# A minibinder for a Nocardioides DUF3515 protein

Let us begin with an aspartate. It sat on a helix of our target, the DUF3515 domain-containing protein from Nocardioides, presenting a negative charge among largely nonpolar neighbours. All the structures and binding effects that follow were computed, not measured.

The target sequence was: MLALLLPAVLTGCSALPGGSDDLPDLTEEEAASCARLVDALPDPLAGEDLTGRDDRTASWGAIELTCGVEEPEAYDEFAACIQVRRVGWFVPDSELEDLTGDATATALTTTPYVALHVPGELRGAGVDLMLAQLARPMKAELEAGEPCR

The starting binder, 73 residues long, was: QTKKEKYLEKKFKLLESYLKNGATIKIIDDDDDDDDDDDPVFVEVYKNGKPIWPFYFYRKDFRNFMKNYKKKQ

Backbone model:
């Protein structure tokens, strides 16, 4: 006999789910438009070289674009709308007021929605210029939604 | 006041602050987008010989801002 056992160790596994960004599922049409958008993105963007892309995202160093994001939790009916070449972007007021910190602009006038993340050290490269350069491929490849009012 | 007007006001407040603190500007025409009739311009702000902030404006809005800023001088 036989009952030799190691006691179970209380040590929890620390294998947490990865810190991946969970993006919403896209329809086939939305995924196709994201892929076309990413293929048409400018290089450079406001002087920053394109350093990576896949069928839904692009990076210019630490500047990151993601096609197909949800409406930001900070969005409300009183939020400022940044319109540049007829594409409207939401940026939280605190990120607009702190011109040296990170900012994420989310285009809410297209389908899918697009997010552009600009780290604080690159805000002086020109967020407005970045948005202006993105407007043409976004209007060409994505469906137009409601404009900014 | 529309949401677009609020952002424009924030940009002009920032530009005014730079100018009052000795920055200079350079105006760069943006003629490359033929599906936008509003005649956009970039306004580069320089401080200590370095560019620090390019603004995007429609020319009408920027011209109106500069007219009003010069009256305050």
């Amino acid at each position: 006999m036989l009952a030799l056992l190691l006691p179970a160790v209380l040590t929890g596994c620390s294998a947490l789910p990865g810190g991946s960004d969970d993006l919403p599922d896209l329809t086939e049409e939305e995924a196709a438009s994201c892929a076309r958008l990413v293929d048409a993105l400018p290089d450079p963007l406001a002087g920053e070289d394109l350093t990576g892309r896949d069928d839904r995202t692009a990076s210019w160093g630490a500047i990151e674009l993601t096609c197909g994001v949800e409406e930001p939790e900070a969005y409300d009916e009183f939020a400022a709308c940044i319109q540049v070449r007829r594409v409207g972007w939401f940026v939280p007021d605190s990120e607009l007021e702190d011109l040296t910190g990170d900012a994420t602009a989310t285009a809410l006038t297209t389908t899918p929605y697009v997010a552009l993340h600009v780290p604080g050290e690159l805000r002086g490269a020109g967020v407005d210029l970045m948005l202006a350069q993105l407007a043409r491929p976004m209007k060409a490849e994505l469906e137009a939604g409601e404009p900014c009012r | 006041q529309t949401k677009k007007e609020k952002y424009l006001e924030k940009k002009f407040k920032l530009l005014e602050s730079y100018l009052k603190n000795g920055a200079t500007i350079k105006i760069i025409d943006d003629d490359d987008d033929d599906d936008d009739d509003d005649d956009p311009v970039f306004v580069e702000v320089y401080k200590n010989g370095k560019p620090i902030w390019p603004f995007y404006f429609y020319r009408k809005d920027f011209r109106n801002f500069m007219k009003n800023y010069k009256k305050k001088q």

That aspartate was the target's Asp128, and the binder met it with Tyr7 and Lys11 from its first helix and Tyr56 from its third strand. An acidic binder loop lay beside the target's Arg85, Arg86 and Lys139. Each mutant was made from, and compared with, the best design so far, which I will call the incumbent.

## Tyr56 to Phe

Changing the binder's Tyr56 to Phe weakened predicted affinity. The tyrosine had rested against the target's Val84, Arg85, Asp128 and Ala132, with a backbone hydrogen bond to Asp128. Phenylalanine kept the ring, yet the mutant could not be placed reliably, suggesting that the hydroxyl mattered on this partly polar surface.

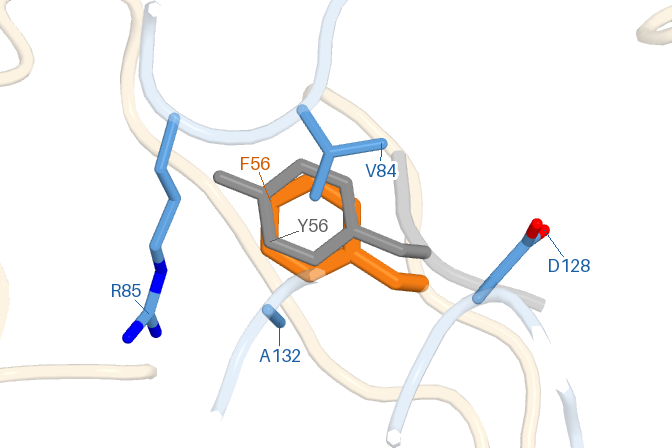
Tyr56 to Phe, with the old side chain gray, the new one orange, and target residues Val84, Arg85, Asp128 and Ala132 blue. Here and below, any dashes link polar atoms that lie close in one sampled model; the text goes by what most predictions agree on, which may be fewer bonds.

## Tyr7 to Asp

For Tyr7 to Asp, the computed verdict was detrimental. This binder tyrosine had touched the target's Ile82 and Leu96 and hydrogen-bonded to Asp128. No dependable arrangement emerged for the mutant, plausibly because aspartate gave up the nonpolar ring and brought one negative charge toward another.

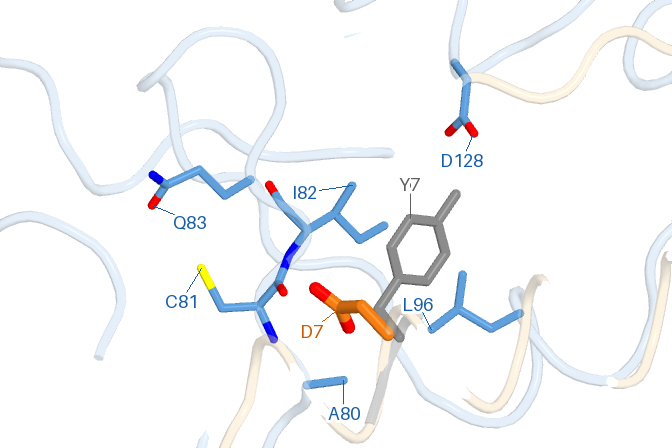
Tyr7 to Asp, overlaid on the earlier pose, near target Ile82, Leu96 and Asp128.

## Thr2 to Asp and Tyr56 to Arg

With Thr2 to Asp and Tyr56 to Arg together, modelled binding was far worse, and the binder's placement became uncertain. Its Thr2, in a loop, had made no lasting contact, whereas an arginine at 56 would have replaced an aromatic ring with a positive charge beside the target's Arg85. That made arginine the likelier cause, though neither mutation was tested alone.

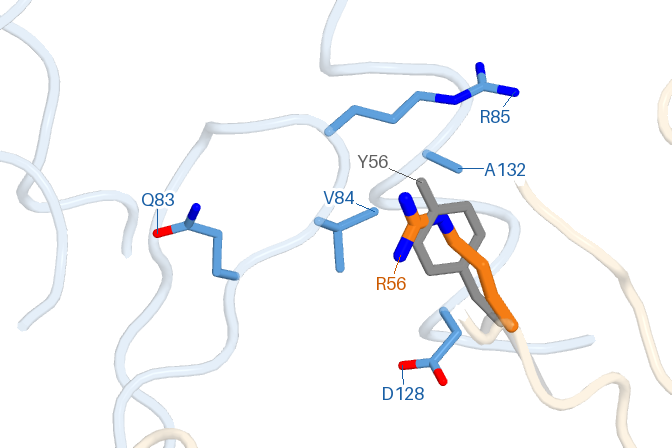
Tyr56 to Arg, overlaid on the earlier pose, near target Val84, Arg85 and Asp128.

## Lys11 to Arg

Set against the incumbent, the Lys11 to Arg mutant was inferior in predicted binding. The binder's lysine had formed a salt bridge with the target's Asp128. Arginine preserved the charge but yielded no trustworthy complex, so perhaps its broader tip fitted less well.

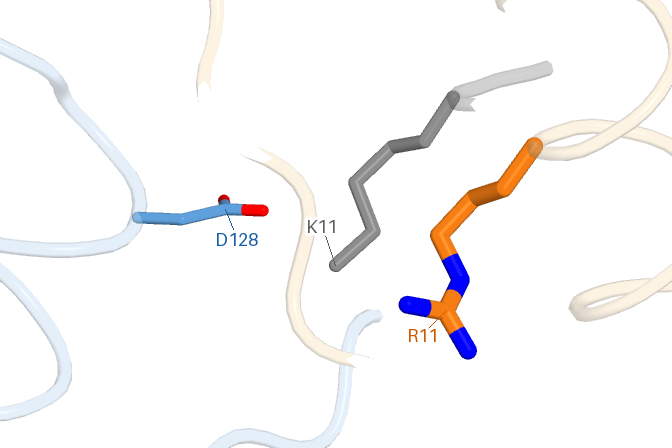
Lys11 to Arg beside target Asp128.

## Lys11 to Gly

Taking Lys11 to Gly greatly weakened predicted affinity, again leaving the binding geometry unresolved. Glycine had no side chain to pair with the target's Asp128, and its flexibility may also have loosened the binder's first helix.

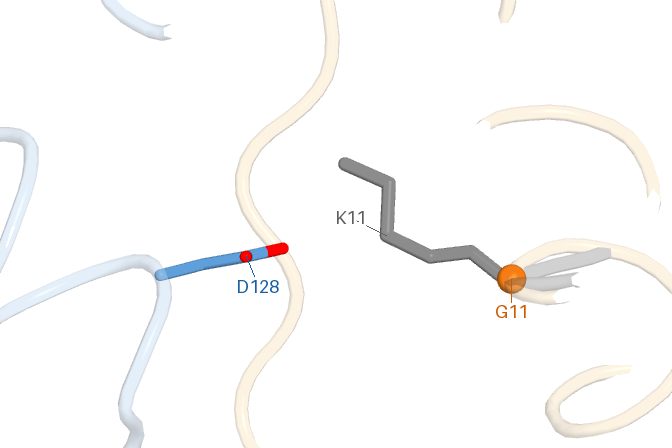
Lys11 to Gly, overlaid on the earlier pose, with target Asp128.

## Phe42 to Leu

The computed verdict on Phe42 to Leu was unfavorable. From the binder's second strand, the phenylalanine had covered the target's Leu129 and Ala132. The mutant found no convincing position, and I inferred that leucine, though hydrophobic, was too small or differently shaped to stand in for the ring.

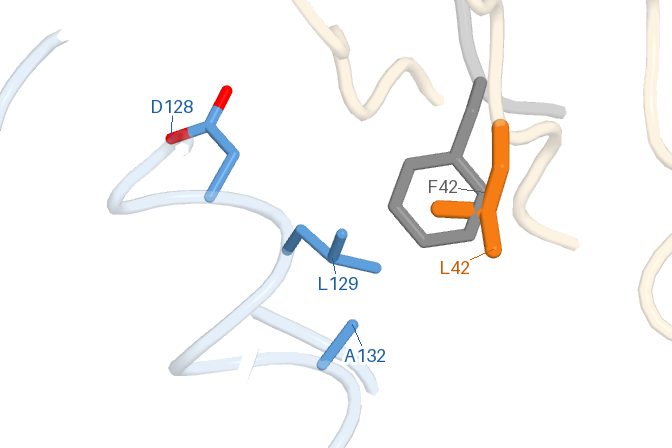
Phe42 to Leu near target Asp128, Leu129 and Ala132.

## Pro51 to Gln

Under Pro51 to Gln, predicted binding was better. Neither residue, in the binder's third strand, touched the target consistently. Elsewhere, binder Asp36 and Trp53 gained packing against target Arg86 and Gly126, respectively, while binder Phe42 lost Leu129 and Pro54 lost Gly126. Those exchanges did not clearly explain the gain, although removing a proline may have relaxed the strand. This mutant became the incumbent.

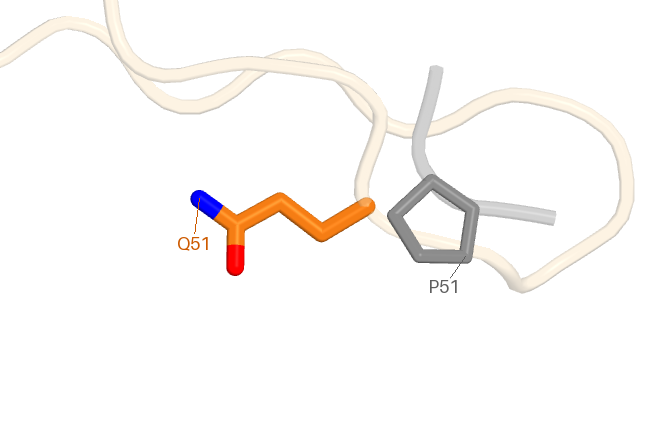
Pro51 to Gln, with no target residue near enough to be drawn.

## Tyr56 to Leu

Compared with that new incumbent, Tyr56 to Leu gave inferior modelled binding. Leucine kept the backbone hydrogen bond and packing with the target's Asp128, but lost Val84 and Arg85, including a hydrogen bond that the incumbent's tyrosine made to the Arg85 backbone. Together with the phenylalanine result, this suggested a need for tyrosine's reach and polar tip.

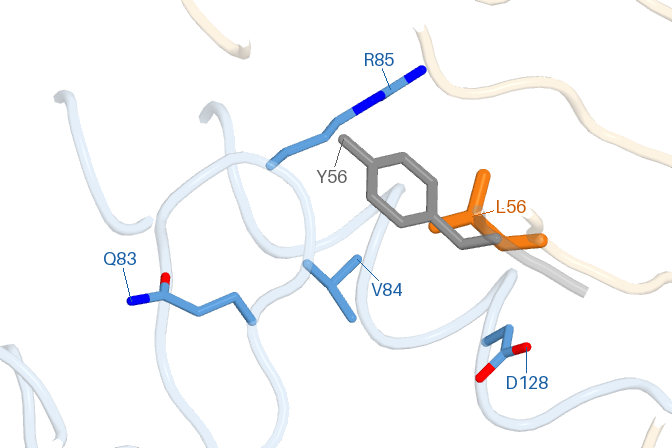
Tyr56 to Leu near target Val84, Arg85 and Asp128.

## Lys10 to Tyr

Changing Lys10 to Tyr, on the binder's first helix, improved predicted affinity. In the incumbent, the lysine had formed a salt bridge with the target's Glu97. Tyrosine gave that up but lay against both Glu97 and Leu96, while binder Lys6 gained a salt bridge to target Asp93. The extra nonpolar contact may have outweighed the losses, which included two salt bridges from the acidic loop. Tyr10 was carried forward with Gln51.

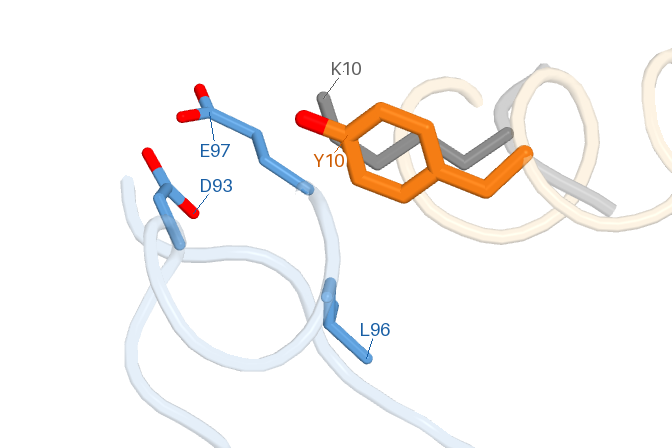
Lys10 to Tyr near target Asp93, Leu96 and Glu97.

## Asp36 to Ser

For Asp36 to Ser, the computed verdict was strongly detrimental, and no reliable complex emerged. This aspartate in the binder's acidic loop had only grazed the target's Arg86 in the incumbent, so its contacts did not account for so large an effect.

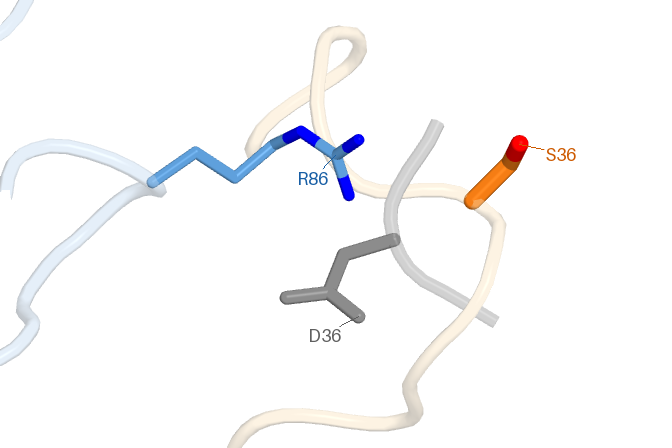
Asp36 to Ser, overlaid on the earlier pose, with target Arg86.

## Asp36 to Pro and Pro54 to Val

With Asp36 to Pro and Pro54 to Val, predicted binding was far better. The binder's Pro36 made no persistent contact, and Val54, in the third strand, touched the target's Gly126 where proline had touched both Gly126 and Leu129.

The new contacts lay elsewhere. Binder Asp35 and Asp38 formed salt bridges with target Arg86 and Arg85, respectively, and binder Tyr10 hydrogen-bonded to the backbone of target Leu96. Proline may have shaped the loop in a way serine could not, but the credit could not be divided between the mutations. Both entered the incumbent.

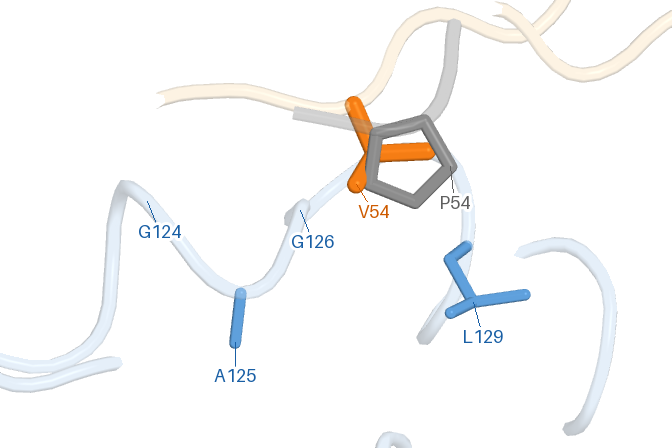
Pro54 to Val near target Gly124, Ala125, Gly126 and Leu129.

## Asp35 to Ile

Against this incumbent, the Asp35 to Ile mutant was far inferior in computed binding. The binder's aspartate had paired with both Arg86 and Lys139 of the target, whereas isoleucine merely leaned on Arg85. The bridge from binder Asp38 to Arg85 also disappeared. Nonpolar contact was apparently a poor substitute for charge on this basic patch.

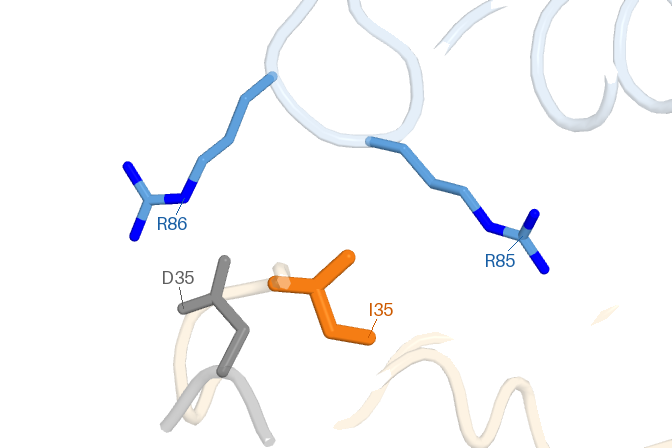
Asp35 to Ile, with the old binder overlaid on the new pose, near target Arg85 and Arg86.

## Tyr7 to Glu

Taking Tyr7 to Glu sharply weakened predicted affinity. Glutamate still reached the target's Ile82 but lost both the packing and the hydrogen bond with Asp128. Both acids had now fared poorly here, consistent with repulsion from Asp128, loss of the ring, or both.

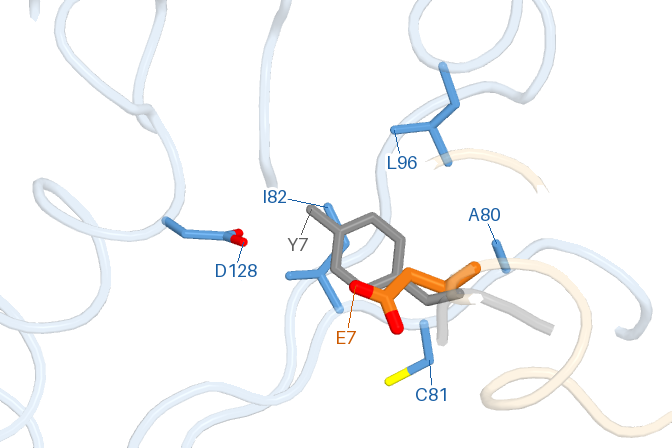
Tyr7 to Glu near target Ile82, Leu96 and Asp128.

## Lys3 to Met

The computed verdict on Lys3 to Met was heavily unfavorable. This lysine, early in the binder's first helix, had hydrogen-bonded to the target's Tyr75 and the backbone of Glu77, while its own backbone bonded to those of Cys81 and Arg149. Methionine kept the packing against target Ala80 and Cys81 and added Phe90 and Leu96, but made none of those bonds, and the binder shifted. Lysine's amino group had probably helped hold the helix in register.

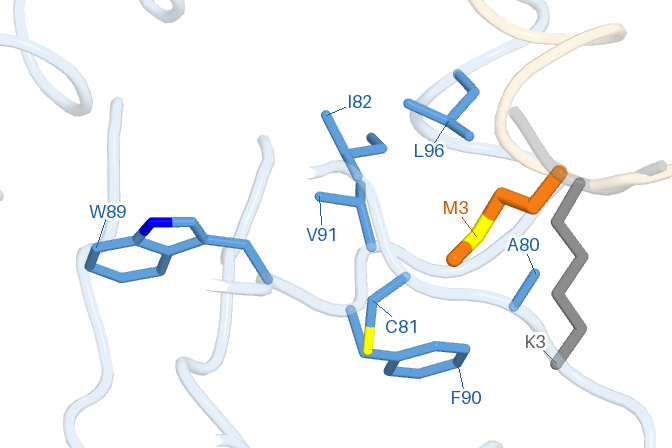
Lys3 to Met, with the old binder overlaid on the new pose, near target Ala80, Cys81, Phe90 and Leu96.

## Gln51 to His

Under Gln51 to His, modelled binding was far worse. Recall that the binder's Gln51 had arrived without a stable contact. By now it hydrogen-bonded to the backbone of the target's Gly124, whereas histidine only brushed Gly124 and Ala125. The stiffer ring presumably could not place its polar atoms where glutamine had.

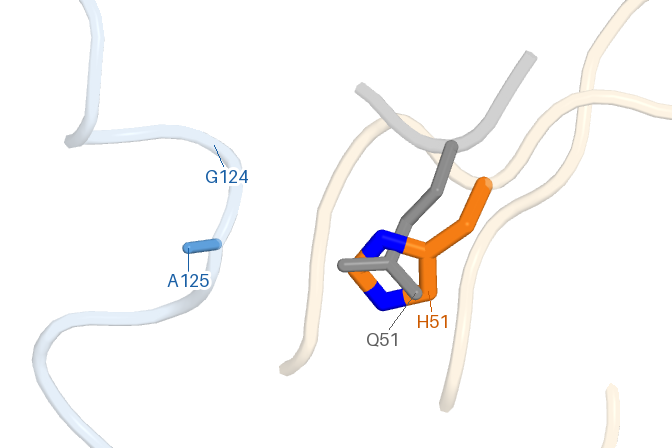
Gln51 to His beside target Gly124 and Ala125.

## Trp53 to Gln

Set beside the incumbent, the Trp53 to Gln mutant was essentially indistinguishable in predicted binding. The tryptophan, on the binder's third strand, had lain against the target's Leu99 and Arg123. Glutamine instead made a backbone-to-backbone hydrogen bond with target Gly124, which may have helped offset the lost packing. The incumbent kept its tryptophan.

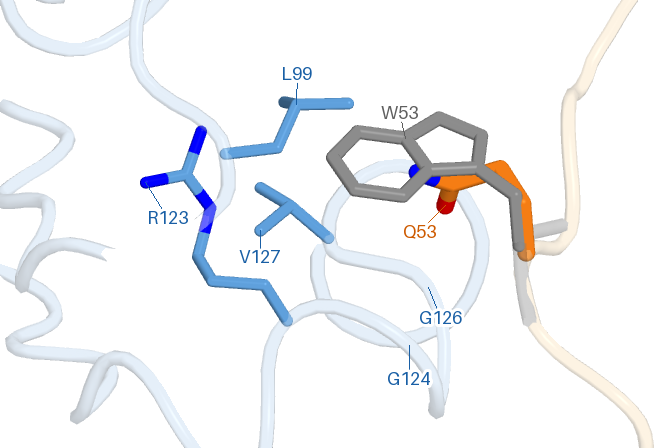
Trp53 to Gln near target Leu99, Arg123 and Gly124.

## The final design: Lys10 to Tyr, Asp36 to Pro, Pro51 to Gln and Pro54 to Val

The best design overall carried these four mutations. Its interface was modelled with confidence, and its predicted binding was far better than that of the start.

Its sequence was: QTKKEKYLEYKFKLLESYLKNGATIKIIDDDDDDDPDDDPVFVEVYKNGKQIWVFYFYRKDFRNFMKNYKKKQ

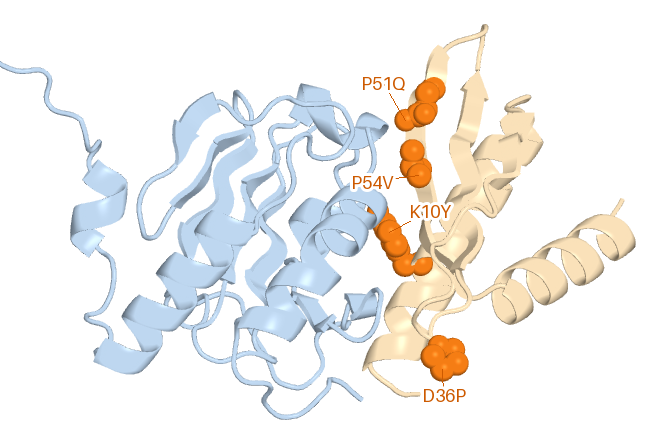
The whole final complex, with the target pale blue, the binder pale orange, and the side chains that differ from the start as orange spheres.

So what did this target want from a binder? Around its Asp128, the predictions favored tyrosines at binder positions 7 and 56, each offering a ring and a hydroxyl, and lysine at 11. They also favored a hydrogen-bonding lysine at 3, tyrosine at 10 against target Leu96, phenylalanine at 42 over target Leu129 and Ala132, and glutamine at 51 within reach of the target's Gly124 backbone.

Opposite the target's Arg85, Arg86, Arg136 and Lys139, they favored an acidic binder loop, notably Asp35. Proline at 36 and valine at 54 were supported only as a pair, while position 53 accepted either tryptophan or glutamine.

The predictions argued against acids at 7, glycine at 11, serine at 36, histidine at 51, leucine at 56, and nonpolar replacements for the charges at 3 and 35. Even conservative mutations called for caution, since Tyr56 to Phe, Lys11 to Arg and Phe42 to Leu each weakened predicted binding.